Shaping a minibinder against a putative tick dehydrogenase

The surface we want to cover is mostly the side of a helix, where hydrophobic side chains sit among charged ones, together with a neighbouring strand and loops near the start of the chain. It belongs to a putative estradiol 17-beta-dehydrogenase from Ixodes.

Here is the target sequence: MSLSIVVNSAGIVHNASGVQNVPEAVFDKVIGVNLKGTYLVTKEAVTLMLQKNATGRAILNIASVSGKGGYPFLSAYSASKGAVISFTKSVALEVALKGIRVNTILPGYADTPMTQGTPNATKQRIISTIPMKRMATALEISETIVFMCGPRSTYMTGSSVLVSGGSYL

And here is our starting design, an 80-residue minibinder: MKVKVVGKTEDLLNLANHDDEGNPISFDDVRDFLARELPSKIKSYKQLSENVLEIELEDGTEIRVISNGYSYTILIFRPD

Backbone model:
């Protein structure tokens, strides 16, 4: 199968810290991985998709609810994910006539390797703020990704879709 | 030198840019890793920019190795 679907899921989070205490090197790393990495991958994916003229082309960038509403003590992470949302919209508008769809999902709190080290008390406190009162499963996130990239969402481009259990509406 | 895969999807791989001992992983190291892991042989390769290496396989597969300075993303574009 030709390069028809690209899912940009690489991302990092930094230790929770007030903005005045976030080292510039940490800020640079978070921006570099989350935003510049998304930009570089999207750039190469679009280049190849335009050259190959494949059908059913889709790019999905993984942002976060933190990119929509912000999250205290994760300012660099929130900034990077907010930028991914805006970047996604710009690219989507550029390539819409070329049959390439570009969207983002905004996951909330999900059971992933990123969150598995979180102390149980902290997990329960976060869960208490979620209207559905649980973490998303990794499968629930992946099923949304499959839908957003597949043949049942062909009129969706430039969208930012919350997958948050009711958080950050 | 050991290349560490930190994420994988059907058309995309994510690799760490350092091994477990802290040694940097170069574009050449990623190319050599891909030569061992992929079923088709490398036909040609070209450094397109400081951040992007192009690899073409003998079966017509095109690959982009992309560095953000902290990790590598590998886009795999297979022929029909």
């Amino acid at each position: 199968m030709s390069l028809s679907i690209v899912v940009n899921s690489a991302g990092i989070v930094h230790n929770a810290s007030g903005v005045q205490n976030v080292p510039e090197a940490v800020f640079d790393k978070v921006i570099g991985v989350n935003l510049k990495g998304t930009y570089l991958v999207t750039k190469e994916a679009v280049t190849l998709m335009l050259q190959k003229n494949a059908t059913g082309r889709a790019i999905l960038n993984i942002a976060s609810v933190s990119g929509k509403g912000g999250y205290p003590f994760l300012s660099a992470y929130s900034a990077s994910k907010g930028a991914v949302i805006s970047f996604t919209k710009s690219v989507a508008l550029e390539v819409a006539l070329k049959g390439i769809r570009v969207n983002t999902i905004l996951p909330g709190y999900a059971d992933t390797p990123m969150t598995q080290g979180t102390p149980n008390a902290t997990k329960q406190r976060i869960i208490s703020t979620i209207p559905m009162k649980r973490m998303a499963t990794a499968l629930e996130i992946s099923e949304t990704i499959v839908f957003m990239c597949g043949p049942r969402s062909t009129y969706m481009t430039g969208s930012s879709v919350l997958v948050s259990g009711g958080s950050y509406l | 030198m050991k290349v560490k895969v930190v994420g994988k999807t059907e058309d995309l791989l994510n690799l760490a840019n350092h091994d477990d001992e802290g040694n940097p992983i170069s574009f050449d190291d990623v190319r050599d890793f891909l030569a061992r892991e992929l079923p088709s042989k490398i036909k040609s390769y070209k450094q397109l920019s400081e951040n992007v290496l192009e690899i073409e396989l003998e079966d017509g597969t095109e690959i982009r190795v992309i560095s953000n300075g902290y990790s590598y993303t590998i886009l795999i574009f297979r022929p029909d």

Both the structures and the changes in binding come from a model's assessment of each variant, not from measurement.

At the outset, binder strand 5 lays I66 against the target's L40, V41 and E44, and R64 against its E44 and L48. On strand 6, binder L75 spans the target's strand and helix. Every mutation is in the binder, and each mutant is built from, and compared with, the best design so far.

We begin with N14E+I66L, and predicted binding is weaker. Binder N14 only grazes target A10, whereas I66 sits squarely on the helix. Leucine is the same size but branches differently, so shape may matter here. The model cannot place this mutant reliably, though, and either mutation could be responsible.

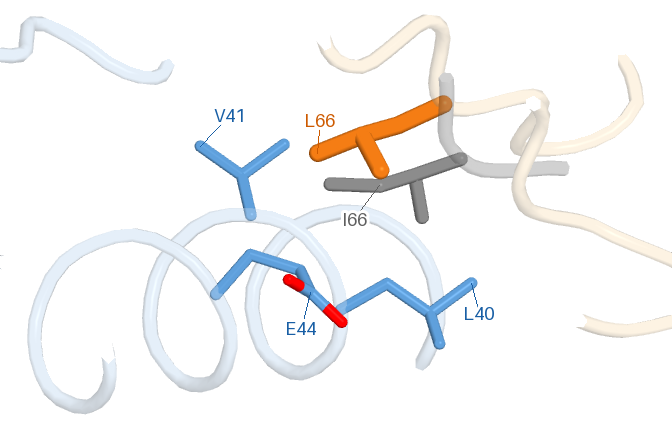
I66L is shown with the old side chain in gray, the new one in orange, and target L40, V41 and E44 in blue. These views use one predicted model apiece and draw its polar contacts as dashes; the text counts only contacts that most of the models share.

The mutant V52K+E62D is expected to be a weaker binder. Binder V52 rests against target E44, and E62 brushes the target's L48, Q51 and K52. A lysine near a glutamate sounds attractive, but no dependable bound structure emerges to show whether they pair.

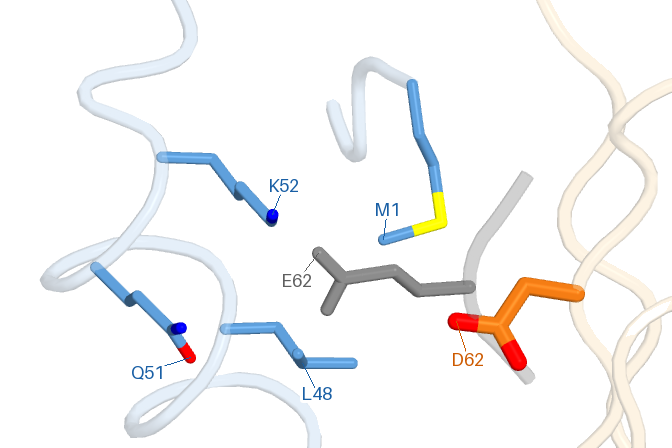
E62D appears with target M1, L48, Q51 and K52.

With N51M alone, predicted binding is weaker. This binder loop residue lies against target L40, which might seem a good partner for methionine. The mutant's placement is uncertain, so we can only infer that the shorter, polar asparagine suits the loop or its contact better.

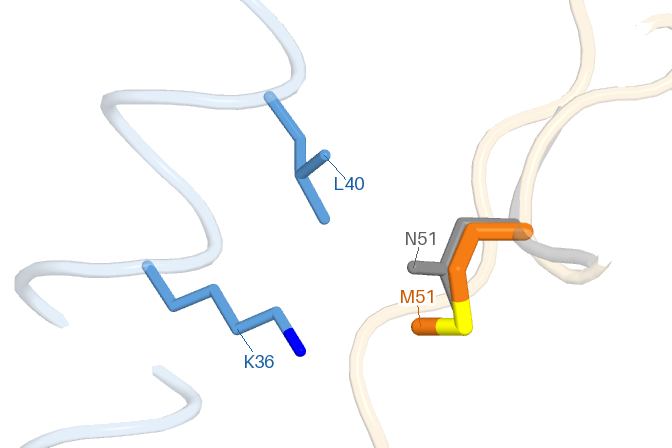
N51M is laid onto the earlier design's pose, beside target K36 and L40.

Next comes N14S+I66R, which is expected to be a weaker binder. Position 14 has little contact to lose, while arginine brings a long, charged chain to where isoleucine meets target L40 and V41. That mismatch could outweigh any attraction to target E44, but we have no trustworthy complex to check.

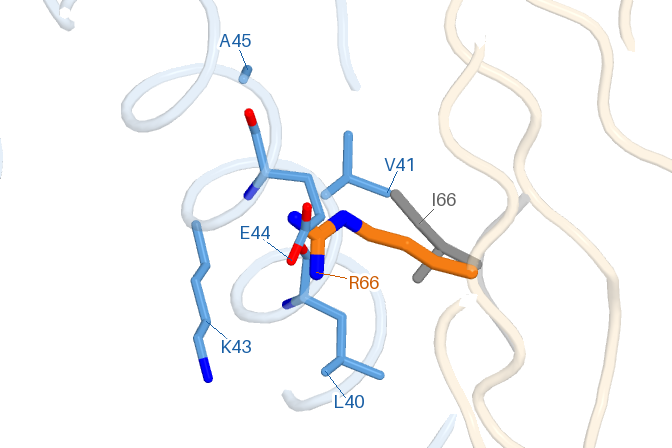
I66R is overlaid on the earlier pose, with target L40, V41, K43, E44 and A45.

Now take A16P: predicted binding is much stronger, and this becomes the best design so far. Neither alanine nor proline at this spot in binder strand 2 keeps a steady contact with the target, and binder Y70 actually loses its packing against target K29. The contacts do not explain the gain. Proline restricts the backbone, so perhaps it favors a binder shape that fits.

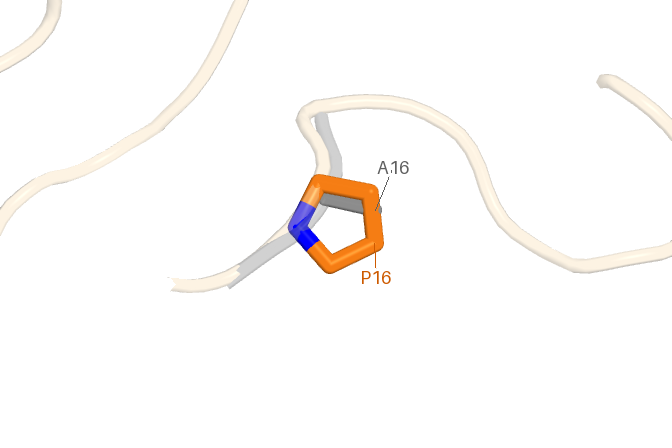
A16P is shown with the old binder laid onto the new pose and no target residue near enough to draw.

Adding Y70E+F77E gives what is expected to be a stronger binder, and we carry both forward. In its loop, E70 keeps the tyrosine's contacts with target I12 and V33 and adds a salt bridge to target K29. On strand 6, E77 still meets target S2, L48 and K52, gives up M49, and trades packing on L3 for a hydrogen bond to its backbone. Binder L75 also picks up target L48. The new polar contacts plausibly help, but we cannot divide the credit.

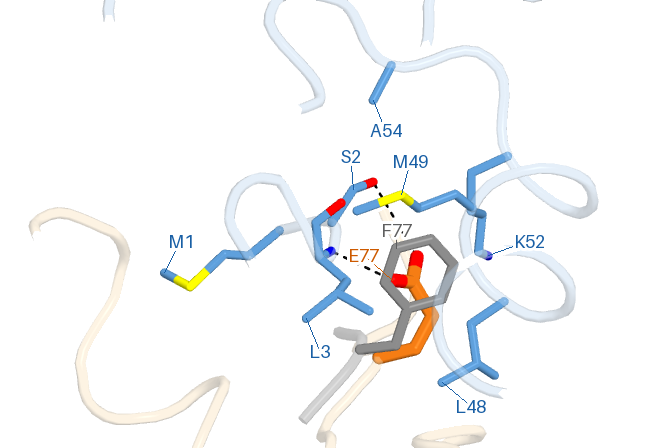
F77E is drawn among target M1, S2, L3, L48, M49, K52 and A54.

For E62I, predicted binding is weaker. On strand 5, the glutamate skims target L48 and Q51; isoleucine skims only L48, while binder L75 gains target L3. These small changes explain little. Possibly this position at the rim suits a long, polar side chain.

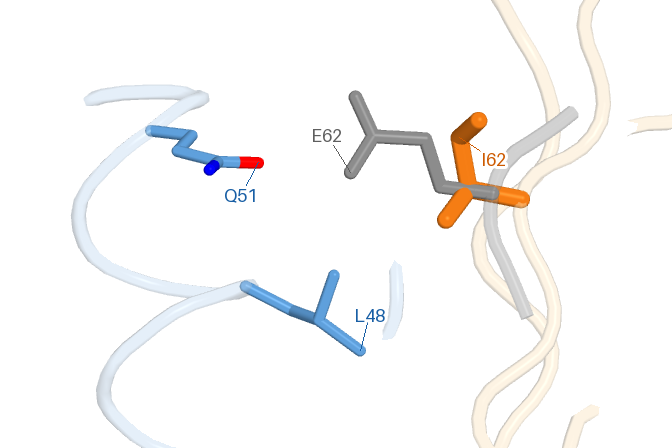
E62I sits beside target L48 and Q51.

K8R+I66Y is expected to be a much weaker binder. Binder K8, on strand 1, has no lasting target contact, whereas tyrosine must fit a large ring where I66 meets target L40, V41 and E44. Crowding is a reasonable guess, although the bound arrangement is unresolved and K8R may contribute.

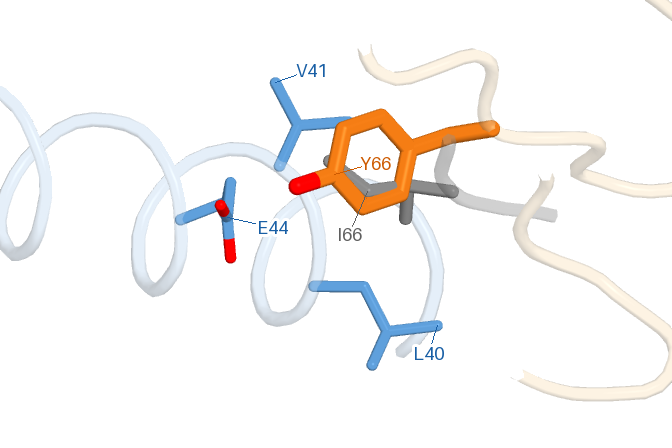
I66Y is seen against target L40, V41 and E44.

When we make K2Y+V52T, predicted binding is much weaker. Binder position 2 loses a faint contact with target S9, threonine rests on target E44 as valine does, and binder E77 gains packing against target L3. Nothing there accounts for so large a drop. A polar group in strand 4, or a ring near the binder's tip, might unsettle the binder itself.

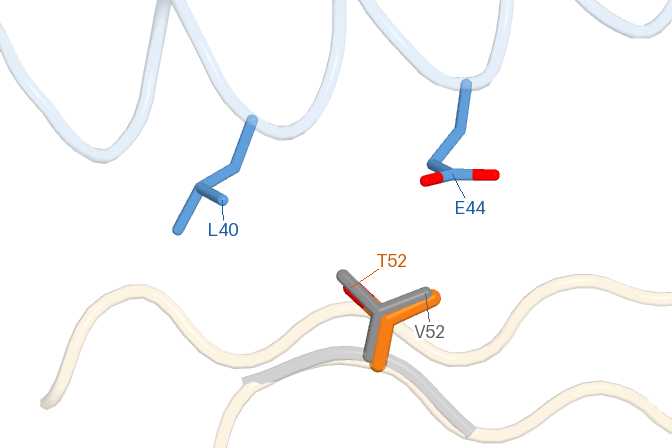
V52T is pictured with target L40 and E44.

The pair K8L+R78E is expected to make a much weaker binder. The new leucine just reaches target A10, and loop position 78 keeps both its packing and its backbone hydrogen bond with target M1. However, the whole binder shifts, parting its L12 from target V6 and its E70 from target I12. The cost may therefore lie away from the mutated sites.

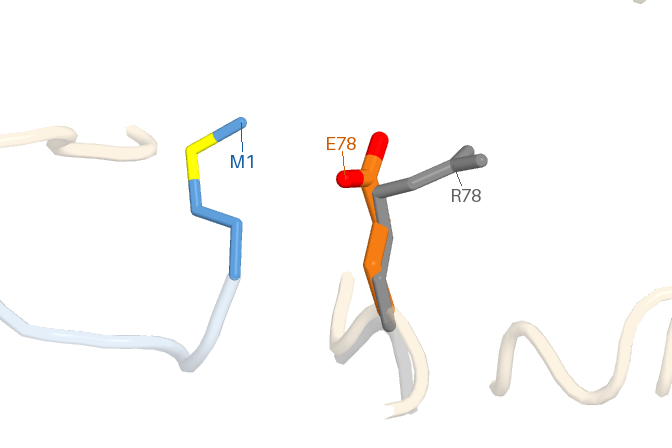
R78E appears next to target M1.

With G7Y, predicted binding is about the same. Strand 1 loses a glancing contact with target I5, and the tyrosine finds no steady partner. Elsewhere, binder E77 gains packing on target L3 and binder D80 a hydrogen bond to target S2, to no evident benefit. We keep the glycine.

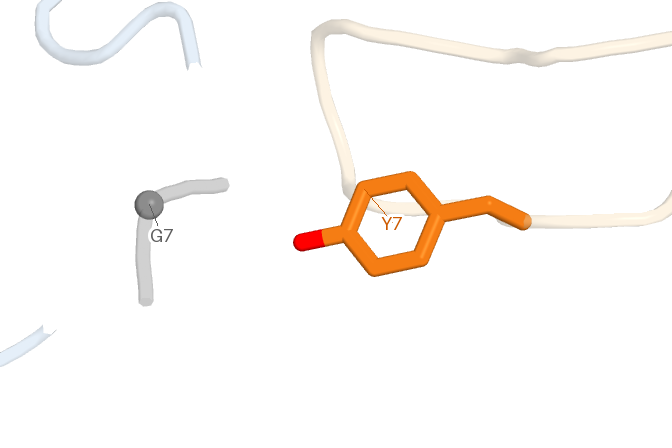
G7Y is shown with the old binder laid onto the new pose, without any target residue in drawing range.

E70D+D80N leaves predicted binding essentially unchanged, and neither mutation is kept. The shorter aspartate still lies against target I12 and V33 but loses the salt bridge to K29. Binder position 80 stays peripheral, and binder E77 gains target L3. So that salt bridge may be dispensable, or its loss may be offset.

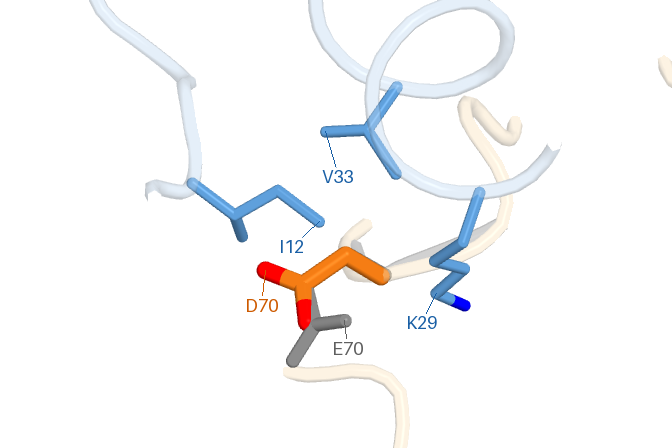
E70D is drawn with target I12, K29 and V33.

Turn to E70M+L75P, where predicted binding is far weaker. Methionine removes the charge facing target K29, and proline replaces a leucine that touches target V6, E44, A45 and L48. Proline also lacks the backbone hydrogen used in strand pairing. Damage to strand 6 seems the likelier cause, but the mutations come together and the model settles on no clear complex.

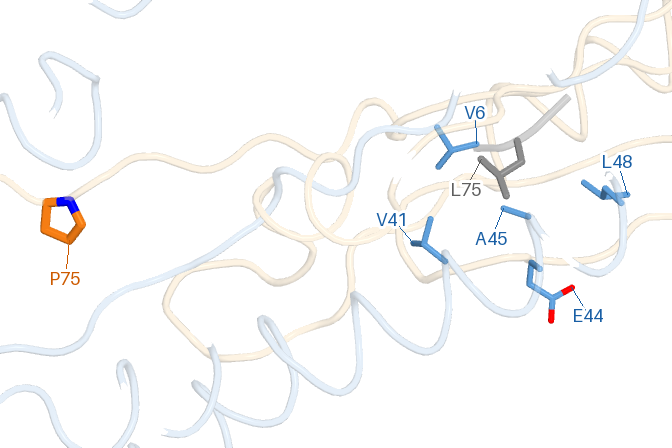
L75P is laid onto the earlier pose, among target V6, V41, E44, A45 and L48.

E62P is expected to be a weaker binder. Proline sits more closely against target L48 than the glutamate does, but the light touch on target Q51 goes, and binder E77 loses its own contact with L48. That exchange, or strain in strand 5, could explain the result.

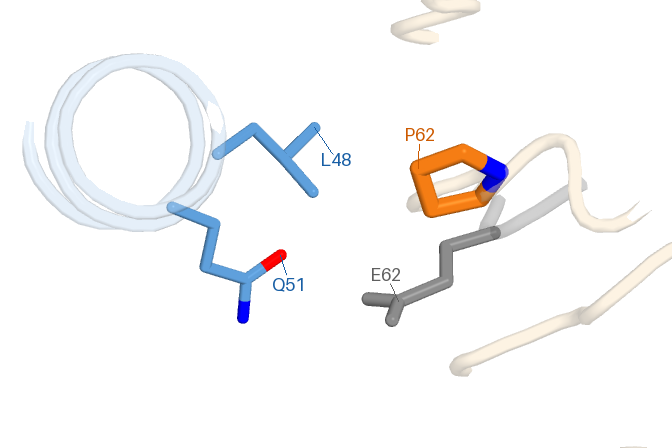
E62P is seen with target L48 and Q51.

With V3I+E77A, predicted binding is stronger, making this the best design so far. Binder loop position 3 gives up a backbone hydrogen bond to target S9 and packing on target I145. Alanine at 77 retains target L48 but lets go of S2, L3 and K52. Lost contacts hardly explain a gain. A small nonpolar group may suit target L48 better than a charge does, though V3I could equally be responsible.

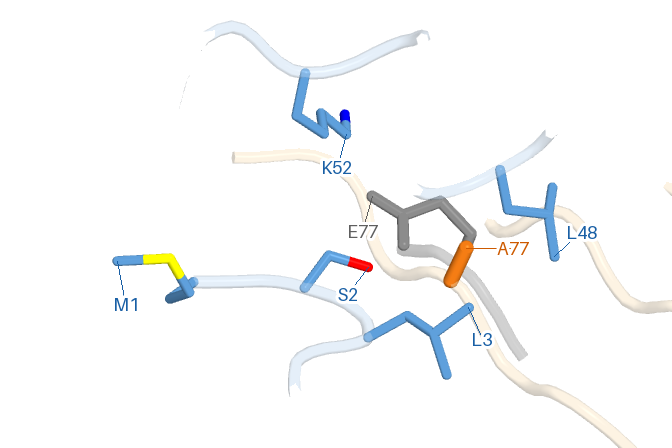
E77A is shown among target M1, S2, L3, L48 and K52.

On that background, R64W+D80N is expected to be a much weaker binder. Binder R64 lies along target E44 and L48 and forms a salt bridge with E44, which tryptophan cannot do. Binder D80 merely brushes target S2 and K52. The mutant has no reliable placement, but D80N was tolerated in an earlier pair, so suspicion falls on R64W.

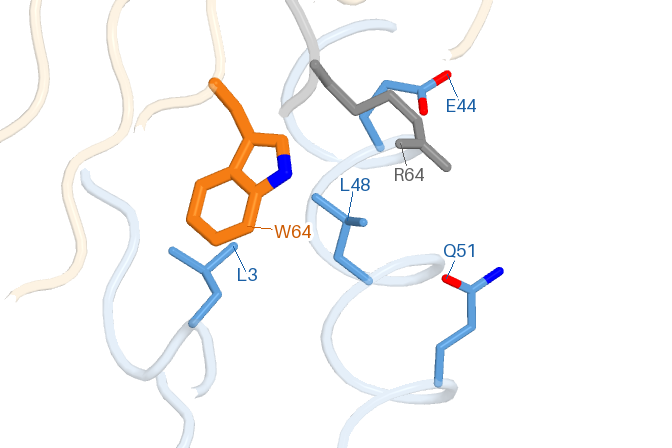
R64W appears with target L3, E44, L48 and Q51.

For R64E+A77V, predicted binding is much weaker. Binder E64 still touches target L48, but now holds a negative charge close to target E44, where the salt bridge used to be. Valine at 77 adds contacts with target L3 and K52. Repulsion is the natural reading, although the valine is not tested separately.

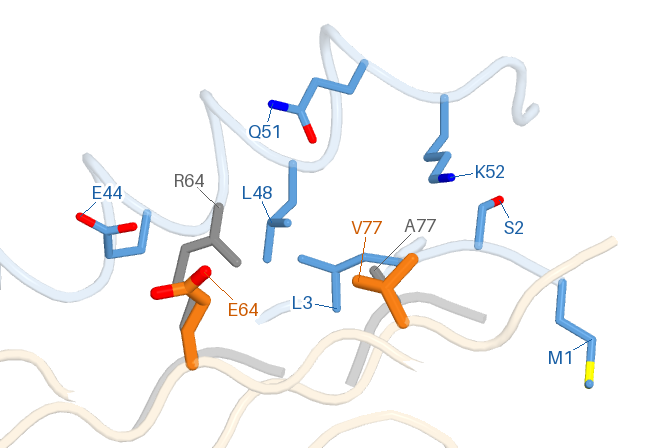
A77V and R64E are drawn with target M1, S2, L3, E44, L48, Q51 and K52.

R64L+I66L is expected to be a far weaker binder. Leucine at 64 cannot pair with the charge of target E44, and leucine at 66 changes the shape presented to target L40 and V41. The model finds no convincing arrangement, so we can only infer that hydrophobic character alone is not enough on strand 5.

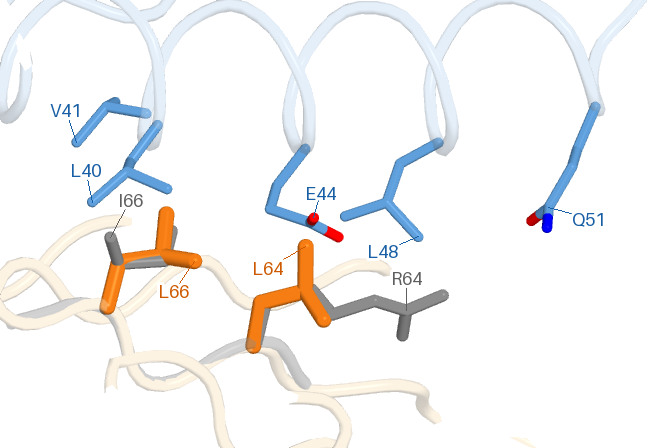
R64L and I66L are overlaid on the earlier pose, with target L40, V41, E44, L48 and Q51.

The best design overall carries V3I+A16P+Y70E+F77A. Its interface is modelled with confidence, and it is expected to be a much stronger binder than the start.

Here is its sequence: MKIKVVGKTEDLLNLPNHDDEGNPISFDDVRDFLARELPSKIKSYKQLSENVLEIELEDGTEIRVISNGESYTILIARPD

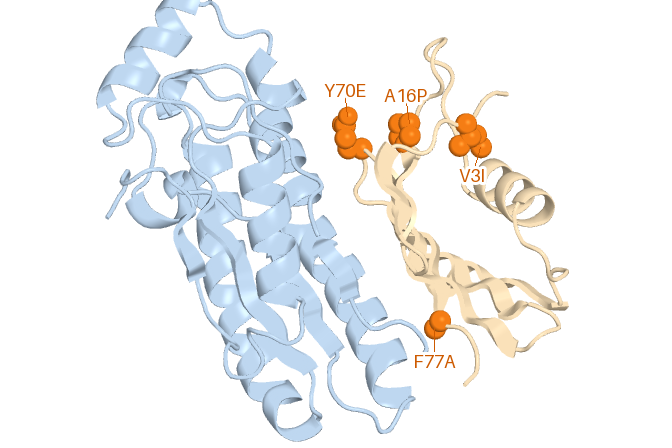
The whole final complex is shown with the target pale blue, the binder pale orange, and side chains that differ from the start as orange spheres.

So what does this target want from a binder? At the centre, the predictions favor aliphatic side chains of a particular shape: binder I66 against target L40 and V41, and binder L75 reaching from target L3 and V6 across to the helix. Beside them, they favor a long, positive side chain, R64, that pairs with target E44 while lying on L48. Binder N51, V52 and T73 fill out the patch, against target L40, E44 and V41 respectively.

Toward the edges, the favored design sets E70 against target I12, K29 and V33, with aspartate apparently tolerated, and a small A77 against target L48. It keeps glutamate at 62 and carries isoleucine at 3. It also has proline at 16, which gives the one large predicted gain without any steady target contact.

The predictions argue against removing or reversing the charge at binder position 64, reshaping 66, replacing N51 or V52, and putting proline into strands 5 and 6. Much of that rests on paired mutations, so hold it with some caution. And avoid judging a design by added contacts alone, because predicted binding here can strengthen as contacts disappear.